# Binder edits against the MI domain of housefly Mdmd(Y)

The target is the MI domain of the Musca domestica male determiner protein Mdmd(Y): ALRRTIYLTLNSCLDYEECAQKLMKMQLKTCQQNEFCQILLDCCAEQRTYEKFYGLLTHRICKMNKSFIEPFKEIFKDICQTTHCLDTNRLRNISKFFAHLLFTDAISWDVLDCIKL

The starting design is an 82-residue minibinder: MEVEVDSKATTPEGAIRDGREAVEKIMKRDGEKDAIIELELEEDTDRGQVFSIEYSLSSGATIIAQVARTKKGVQIVIFYNV

Predicted complex (target, then binder):
């Protein structure tokens, strides 16, 4: 139910600010926030090419409610450990998504501390 | 895998060069040879310019450098599925 609602909301909006407002009105609980962030990333990763909608939406959401920042940071860390499982298309979309978040300071660069060479 | 690289480059061309050098250092360390390189320029109108450099390796793996000129200078993040 929640997964379907989030998916439909993400796909029904043309404007990322409108989408952010709709999602914030849902008043998601903390555990639902983690599920939301994963669904958003999955939607982004499955596209044929990267859509800036997802980066802009995520940045806006994190500014409106900072409790979303930690879930996205945790997802980023999980992906860092599993990048060898990603095909090129997903890698491309995810790299652009997280690069946007890092370059605009939506999430801090300290997420990279979990990676050792 | 991600590697943060702070570049002192002051031009877009310098930033791209530093990004390419960082990827090529990883390729040399891993024993990878020739790659097909695609440069994709994506301008981020909010915060500055972002460039995507994608290396398609003969092994079938992919390395992607995302390079930005931001108010903080040039920042580079590298993703790969090797």

The site is mostly helical and faces the binder's strands. It includes the target's nonpolar Phe76, Leu91, Leu102, Phe103, Trp109 and Leu112, its charged Arg92, Lys96 and Asp105, and a tail running from Ile115 to Leu117. All structures and binding outcomes here are computed predictions, not measurements. Each variant is compared with the template, meaning the best design up to that point.

## Tyrosine 80 to histidine

Binder Tyr80, on strand 5, hydrogen bonds through its backbone to target Thr83. With histidine, predicted binding is about the same, and the template stays. The bond survives, as one might expect when the side chain plays no part in it, and binder Asn81 adds a contact with target His84.

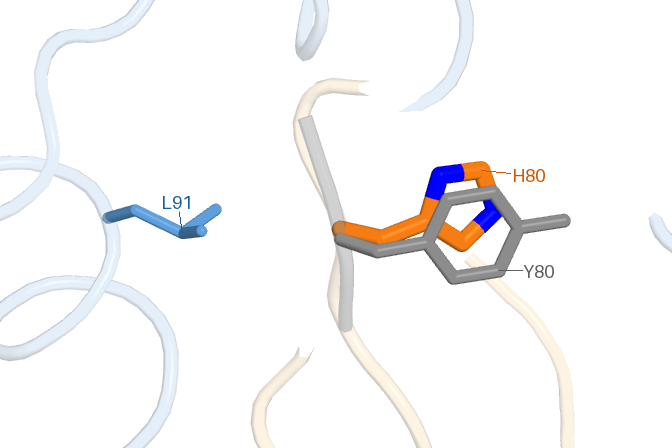
Tyrosine 80 to histidine near target Leu91, with the old side chain in gray, the new one in orange and target residues in blue. Dashes in these pictures mark polar contacts in a single prediction; the text follows the consensus of the predictions, so the two can differ.

## Aspartate 44 to arginine

On strand 2, binder Asp44 has no consistent partner on the target. Reversing its charge is computed to be neutral and is not carried forward. Arginine finds no lasting contact either, which probably explains the indifference.

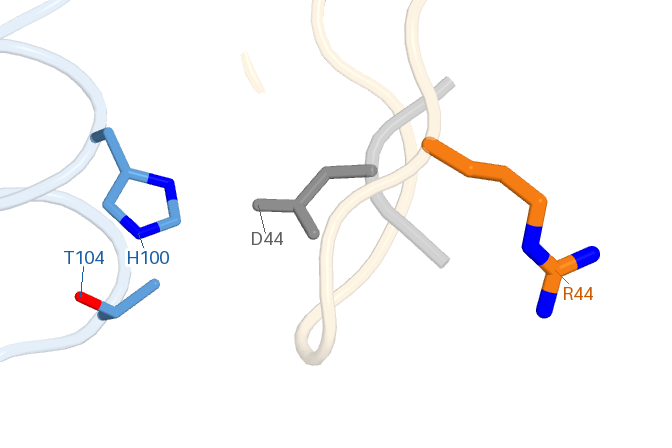
Aspartate 44 to arginine, with target His100 and Thr104.

## Glutamate 2 to tryptophan

Binder Glu2, on strand 1, lies against target Phe76 and Cys80. Tryptophan here is expected to hurt, so the template is unchanged. The ring keeps both contacts and also reaches target Leu112. These neighbors are nonpolar, so the likely trouble is its bulk or shape.

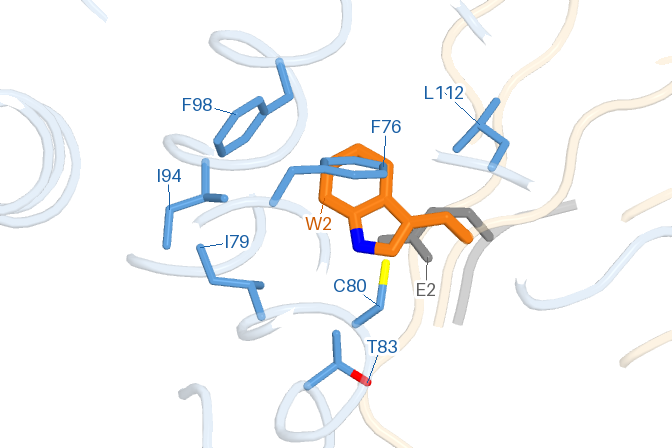
Glutamate 2 to tryptophan among target residues including Phe76, Cys80 and Leu112.

## Isoleucine 64 to aspartate

From strand 4, binder Ile64 touches target Leu91 and Arg92. Aspartate is predicted to be highly damaging and is dropped. The variant cannot be placed reliably on the target, so its contacts are unknown. Burying a carboxylate beside Leu91 plausibly costs more than any attraction to Arg92 returns.

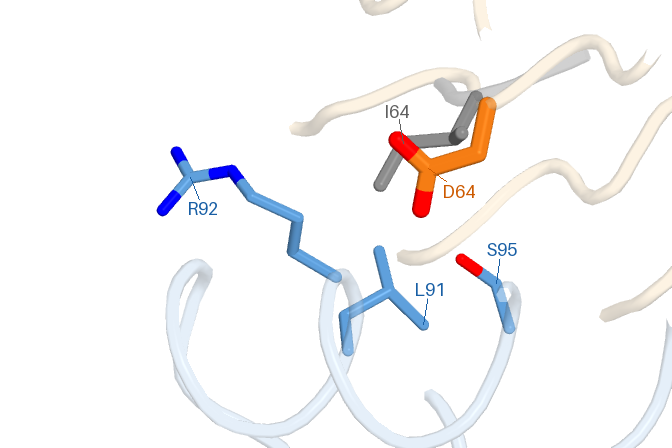
Isoleucine 64 to aspartate, overlaid on the template's pose, with target Leu91, Arg92 and Ser95.

## Phenylalanine 79 to asparagine

Binder Phe79, on strand 5, rests against target Phe76 and Ser95. Predicted binding is far weaker with asparagine, and phenylalanine stays. No dependable arrangement of the complex emerges. A small polar amide presumably cannot replace the broad nonpolar face of the ring.

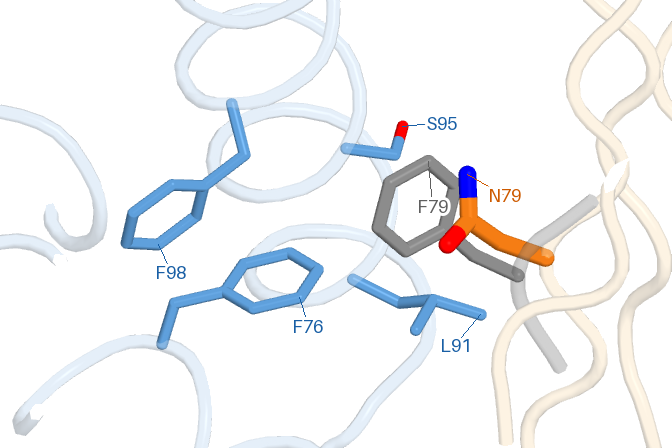
Phenylalanine 79 to asparagine, overlaid on the template's pose, with target Phe76, Leu91, Ser95 and Phe98.

## Alanine 68 to glutamate

The binder's Ala68, on strand 4, meets target Phe103. Glutamate is computed to be very unfavorable and is not kept. The binding geometry becomes uncertain, but a reasonable inference is that a charged group would have to shed water against the aromatic ring with nothing to compensate.

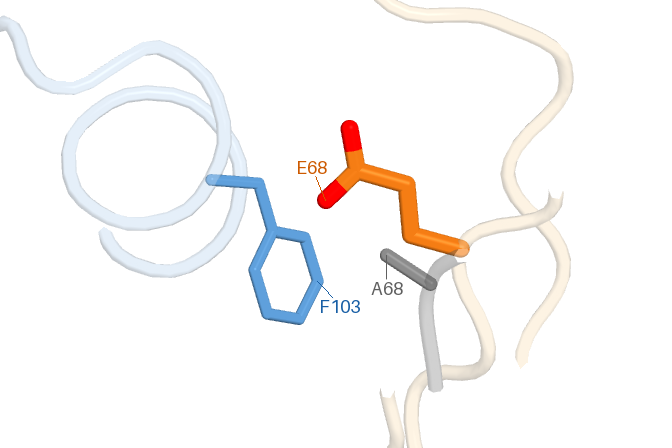
Alanine 68 to glutamate, overlaid on the template's pose, beside target Phe103.

## Glutamate 2 to valine

The template has Glu2 next to target Phe76 and Cys80. With valine, the modelled interface improves greatly, and this variant becomes the template. Val2 holds those contacts and adds target Leu112, while binder Val82 gains a backbone hydrogen bond to target Thr83.

Tryptophan reaches the same residues with the opposite result, so the partners alone do not explain the gain. Valine probably removes a charge from nonpolar surroundings without crowding them, and its beta-branched shape suits a strand.

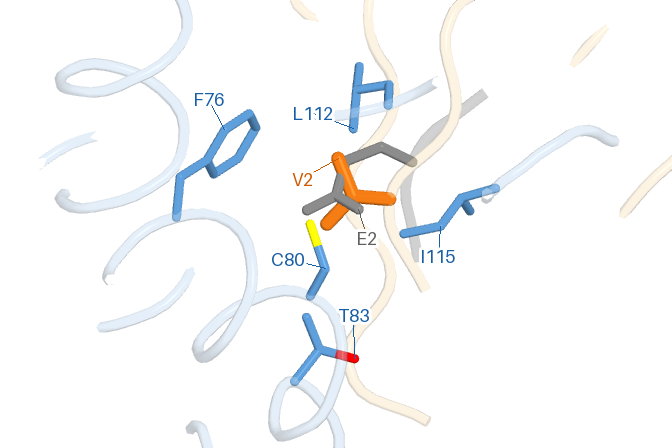
Glutamate 2 to valine among target residues including Phe76, Cys80 and Leu112.

## Isoleucine 26 to valine

Binder Ile26, on helix 1, contacts Leu117 in the target's tail. Shortening it to valine is expected to hurt badly, so isoleucine remains. Val26 only grazes Leu117. Binder Val2 also loses target Phe76, binder Val77 loses target Leu102, and binder Glu43 loses a backbone hydrogen bond to target Lys52. Such scattered losses suggest that one missing methyl group shifts the wider fit.

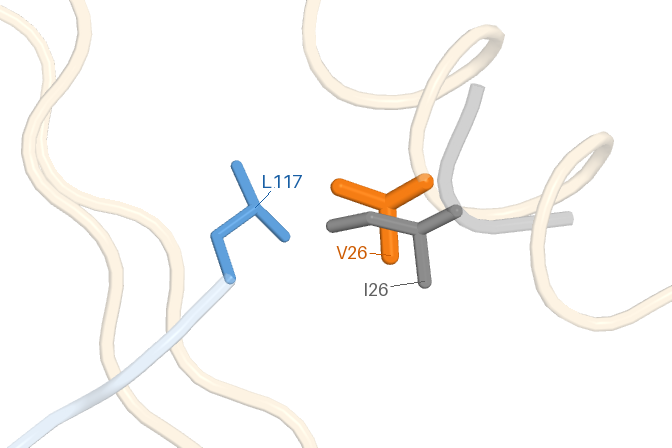
Isoleucine 26 to valine beside target Leu117.

## Glutamate 4 to alanine

On strand 1, binder Glu4 leans on target Trp109. Alanine is predicted to be advantageous and joins Val2 in the template. It still touches Trp109, although binder Arg47 leaves target Thr104 and the backbone bond between binder Glu43 and target Lys52 disappears. No new contact explains the gain, which may come from removing a charge beside a nonpolar surface.

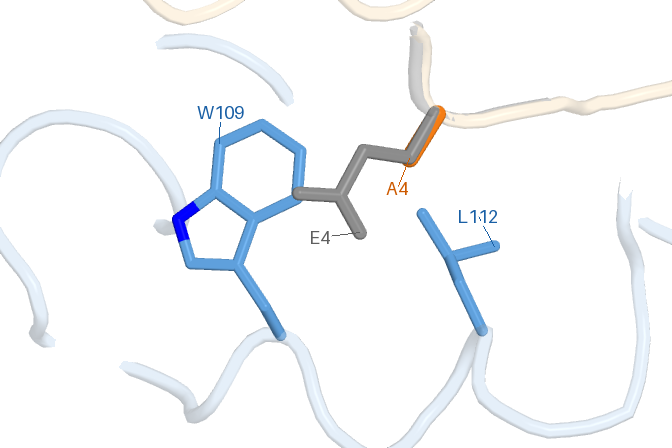
Glutamate 4 to alanine, with target Trp109 and Leu112.

## Threonine 62 to asparagine

Binder Thr62, on strand 4, hydrogen bonds to target Thr88 and nestles against both Thr88 and Leu91. The modelled interface deteriorates sharply with asparagine, and threonine is retained.

Asn62 keeps the hydrogen bond, but both it and binder Phe79 lose Leu91. New contacts from binder Val5 to target Leu117 and binder Arg47 to target Thr104 do not make up for this. Threonine's methyl group likely supplies packing that an amide cannot.

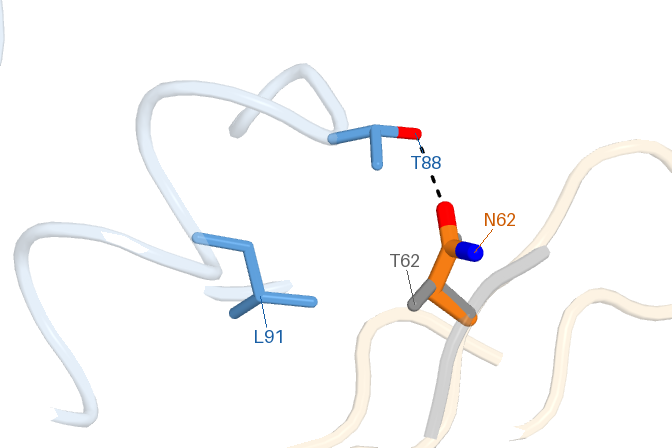
Threonine 62 to asparagine, with target Thr88 and Leu91.

## Valine 3 to isoleucine

Binder Val3, on strand 1, touches target Leu117. Isoleucine is predicted to be tolerated, with no clear gain, so valine stays. The longer side chain meets the same leucine, and its extra carbon seems to add little.

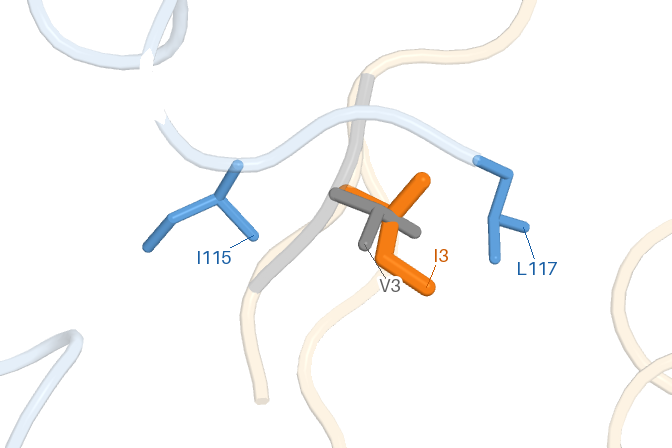
Valine 3 to isoleucine, with target Ile115 and Leu117.

## Alanine 22 to tyrosine

In helix 1, binder Ala22 makes only glancing contact with target Leu117. Tyrosine leaves predicted binding essentially unchanged and is not adopted. Its ring reaches target Ile115 and Leu117, and binder Val5 gains Leu117 while binder Ile26 loses it. This looks like an even trade between ways of holding the tail.

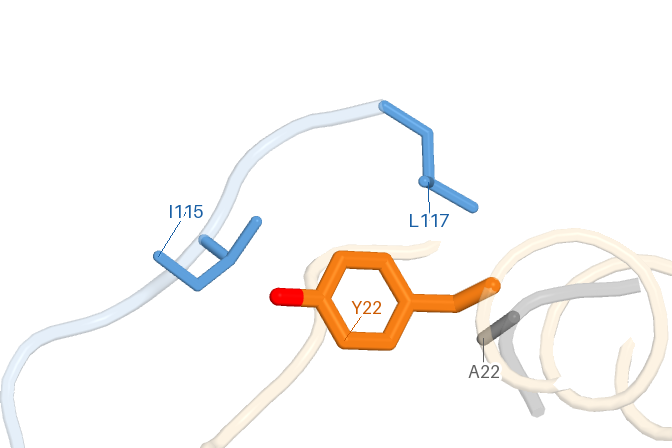
Alanine 22 to tyrosine, with target Ile115 and Leu117.

## Isoleucine 76 to tyrosine

Binder Ile76, on strand 5, scarcely reaches target Trp109. Tyrosine is computed to be strongly unfavorable and is discarded. It has just as little contact, but its surroundings rearrange: binder Val2 trades target Phe76 and Leu112 for Ile115, binder Ala4 picks up Leu112, and binder Gln75 loses target Phe103. The effect is probably indirect, perhaps because the ring disturbs the binder's own packing.

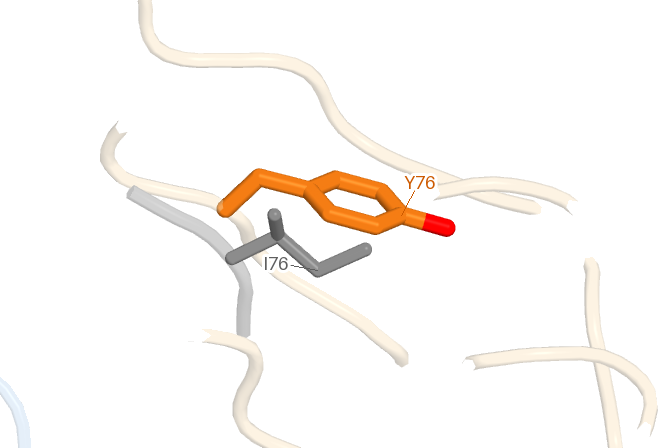
Isoleucine 76 to tyrosine, with no target residue near enough to draw.

## Isoleucine 64 to threonine

Binder Ile64 sits against target Leu91 and Arg92. Predicted binding is weaker with threonine, so the template keeps isoleucine. Thr64 gives up both contacts and hydrogen bonds to target Ser95, which binder Gln66 no longer bonds to or touches. Binder Glu42 loses its packing against target Lys96, while binder Arg47 gains target Thr104. Together with the aspartate result, this suggests that nonpolar bulk matters more here than a hydrogen bond.

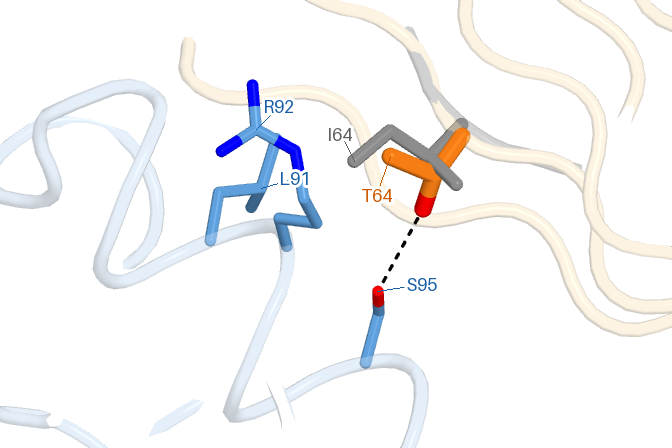
Isoleucine 64 to threonine, with target Leu91, Arg92 and Ser95.

## Phenylalanine 79 to glycine

In the current template, binder Phe79 spans target Phe76, Leu91 and Ser95. Glycine is predicted to be severely damaging and is left out. Only faint contact with Leu91 and Ser95 remains, and binder Gln66 loses its hold on Ser95. Binder Met1 and Arg47 gain target Ile115 and Thr104, respectively. As with asparagine, the missing ring is the likely cause, and glycine may also loosen the strand.

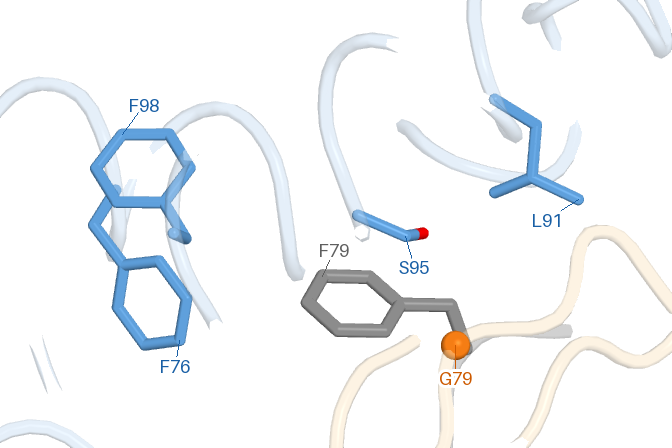
Phenylalanine 79 to glycine, with target Phe76, Leu91, Ser95 and Phe98.

## Lysine 72 to arginine

Lys72, in a binder loop, forms a salt bridge with target Asp105. The modelled interface is no better or worse with arginine, and lysine stays. The bridge persists, so either positive group appears to serve.

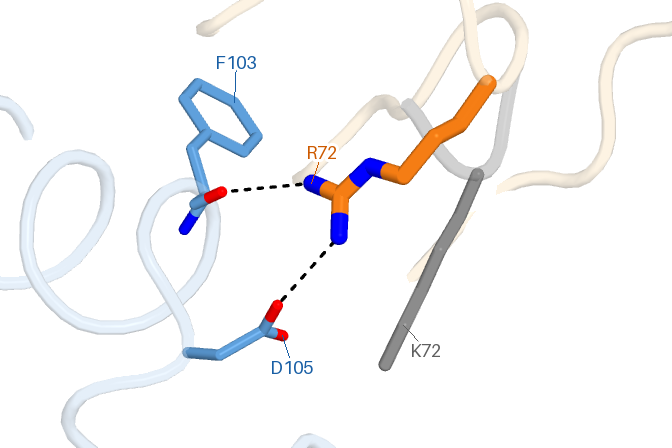
Lysine 72 to arginine, with target Phe103 and Asp105.

## Isoleucine 26 to valine alongside Ala4

With Ala4 in the template, binder Ile26 still lies against target Leu117. Valine makes predicted binding much weaker and is set aside. Contact with Leu117 fades again, while binder Val77 loses target Ala99 and binder Ala4 gains target Leu112. The distant changes differ between the two backgrounds, which points to the looser grip on Leu117 as the shared cause.

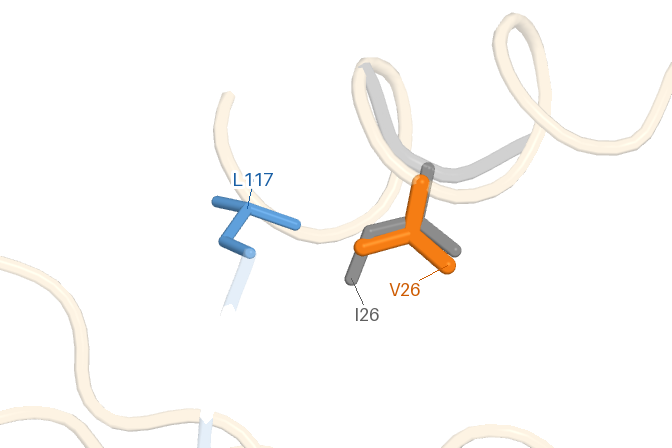
Isoleucine 26 to valine, shown with target Leu117.

## Methionine 1 to valine

Binder Met1 begins strand 1 and makes a backbone hydrogen bond to target Thr83. Valine is expected to hurt considerably, so methionine is kept. The bond remains, but binder Val2 loses target Phe76 and binder Glu42 no longer presses against target Lys96. The contacts at position 1 do not explain the drop, though branching there may shift the strand.

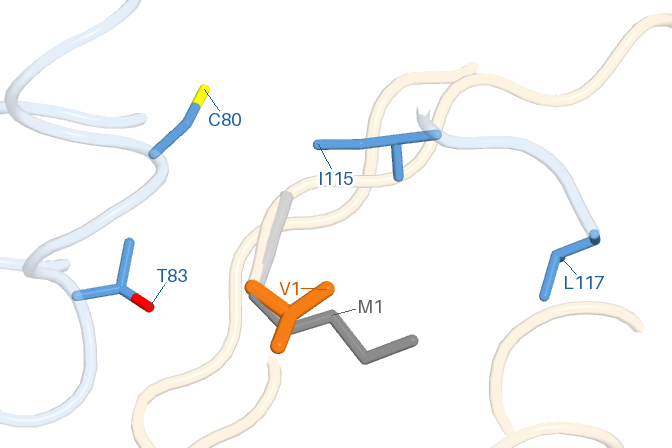
Methionine 1 to valine, with target Cys80, Thr83, Ile115 and Leu117.

## Alanine 68 to isoleucine

Binder Ala68 offers its methyl group to target Phe103. Isoleucine is computed to be favorable and enters the template. It reaches target Ala99 and Leu102 as well as Phe103, apparently filling nonpolar space that alanine leaves open and glutamate suits poorly.

Strand 1 also adjusts. Binder Val2 exchanges target Phe76 and Leu112 for Ile115, while binder Ala4 moves from target Trp109 to Leu112 and forms a hydrogen bond between its backbone and that of Ile115.

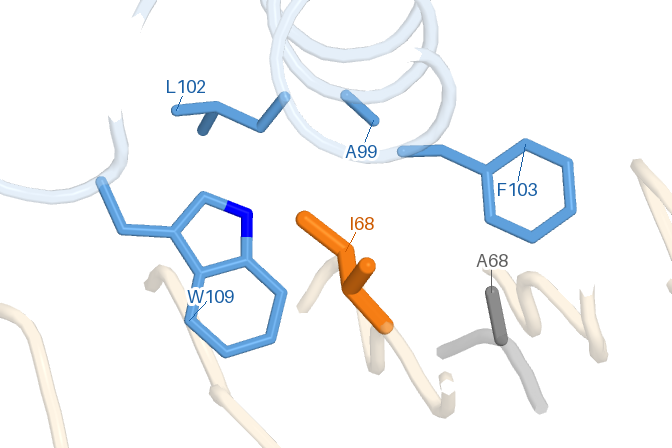
Alanine 68 to isoleucine, with target Ala99, Leu102, Phe103 and Trp109.

## The resulting design

The best design overall is: MVVAVDSKATTPEGAIRDGREAVEKIMKRDGEKDAIIELELEEDTDRGQVFSIEYSLSSGATIIAQVIRTKKGVQIVIFYNV

It combines glutamate 2 to valine, glutamate 4 to alanine and alanine 68 to isoleucine. Its predicted binding is far stronger than that of the starting design, and its interface is modelled with confidence.

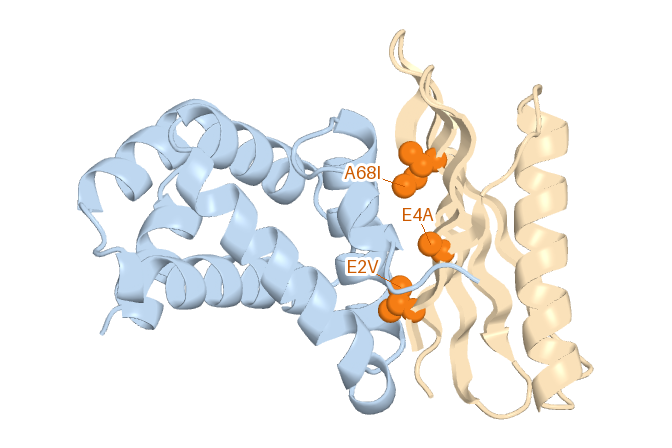
The final complex, with the target in pale blue, the binder in pale orange and the side chains that differ from the start as orange spheres.

## What this target wants from a binder

The predictions favor nonpolar side chains sized to each patch of the target. Binder Phe79 covers target Phe76 and Leu91, binder Ile64 meets Leu91 and Arg92, and binder Ile68 fills the space by target Ala99, Leu102 and Phe103. Binder Thr62 supplies both a hydrogen bond and nonpolar contact. On strand 1, compact, uncharged Val2 and Ala4 are preferred, while the target's Leu117 appears to need the full reach of binder Ile26.

Polar contacts accompany this packing. Binder Glu40 and Glu42 pair with target Lys96, binder Glu54 with target Arg92, and binder Gln66 with target Ser95, although no variant edits these positions. Lysine or arginine at binder position 72 suits target Asp105.

The predictions argue against acidic residues at binder positions 2, 4, 64 and 68, tryptophan at 2, asparagine at 62, and smaller or more polar replacements at 64 and 79. They also favor keeping Met1 and Ile76, whose side chains seem to matter despite having little direct contact with the target.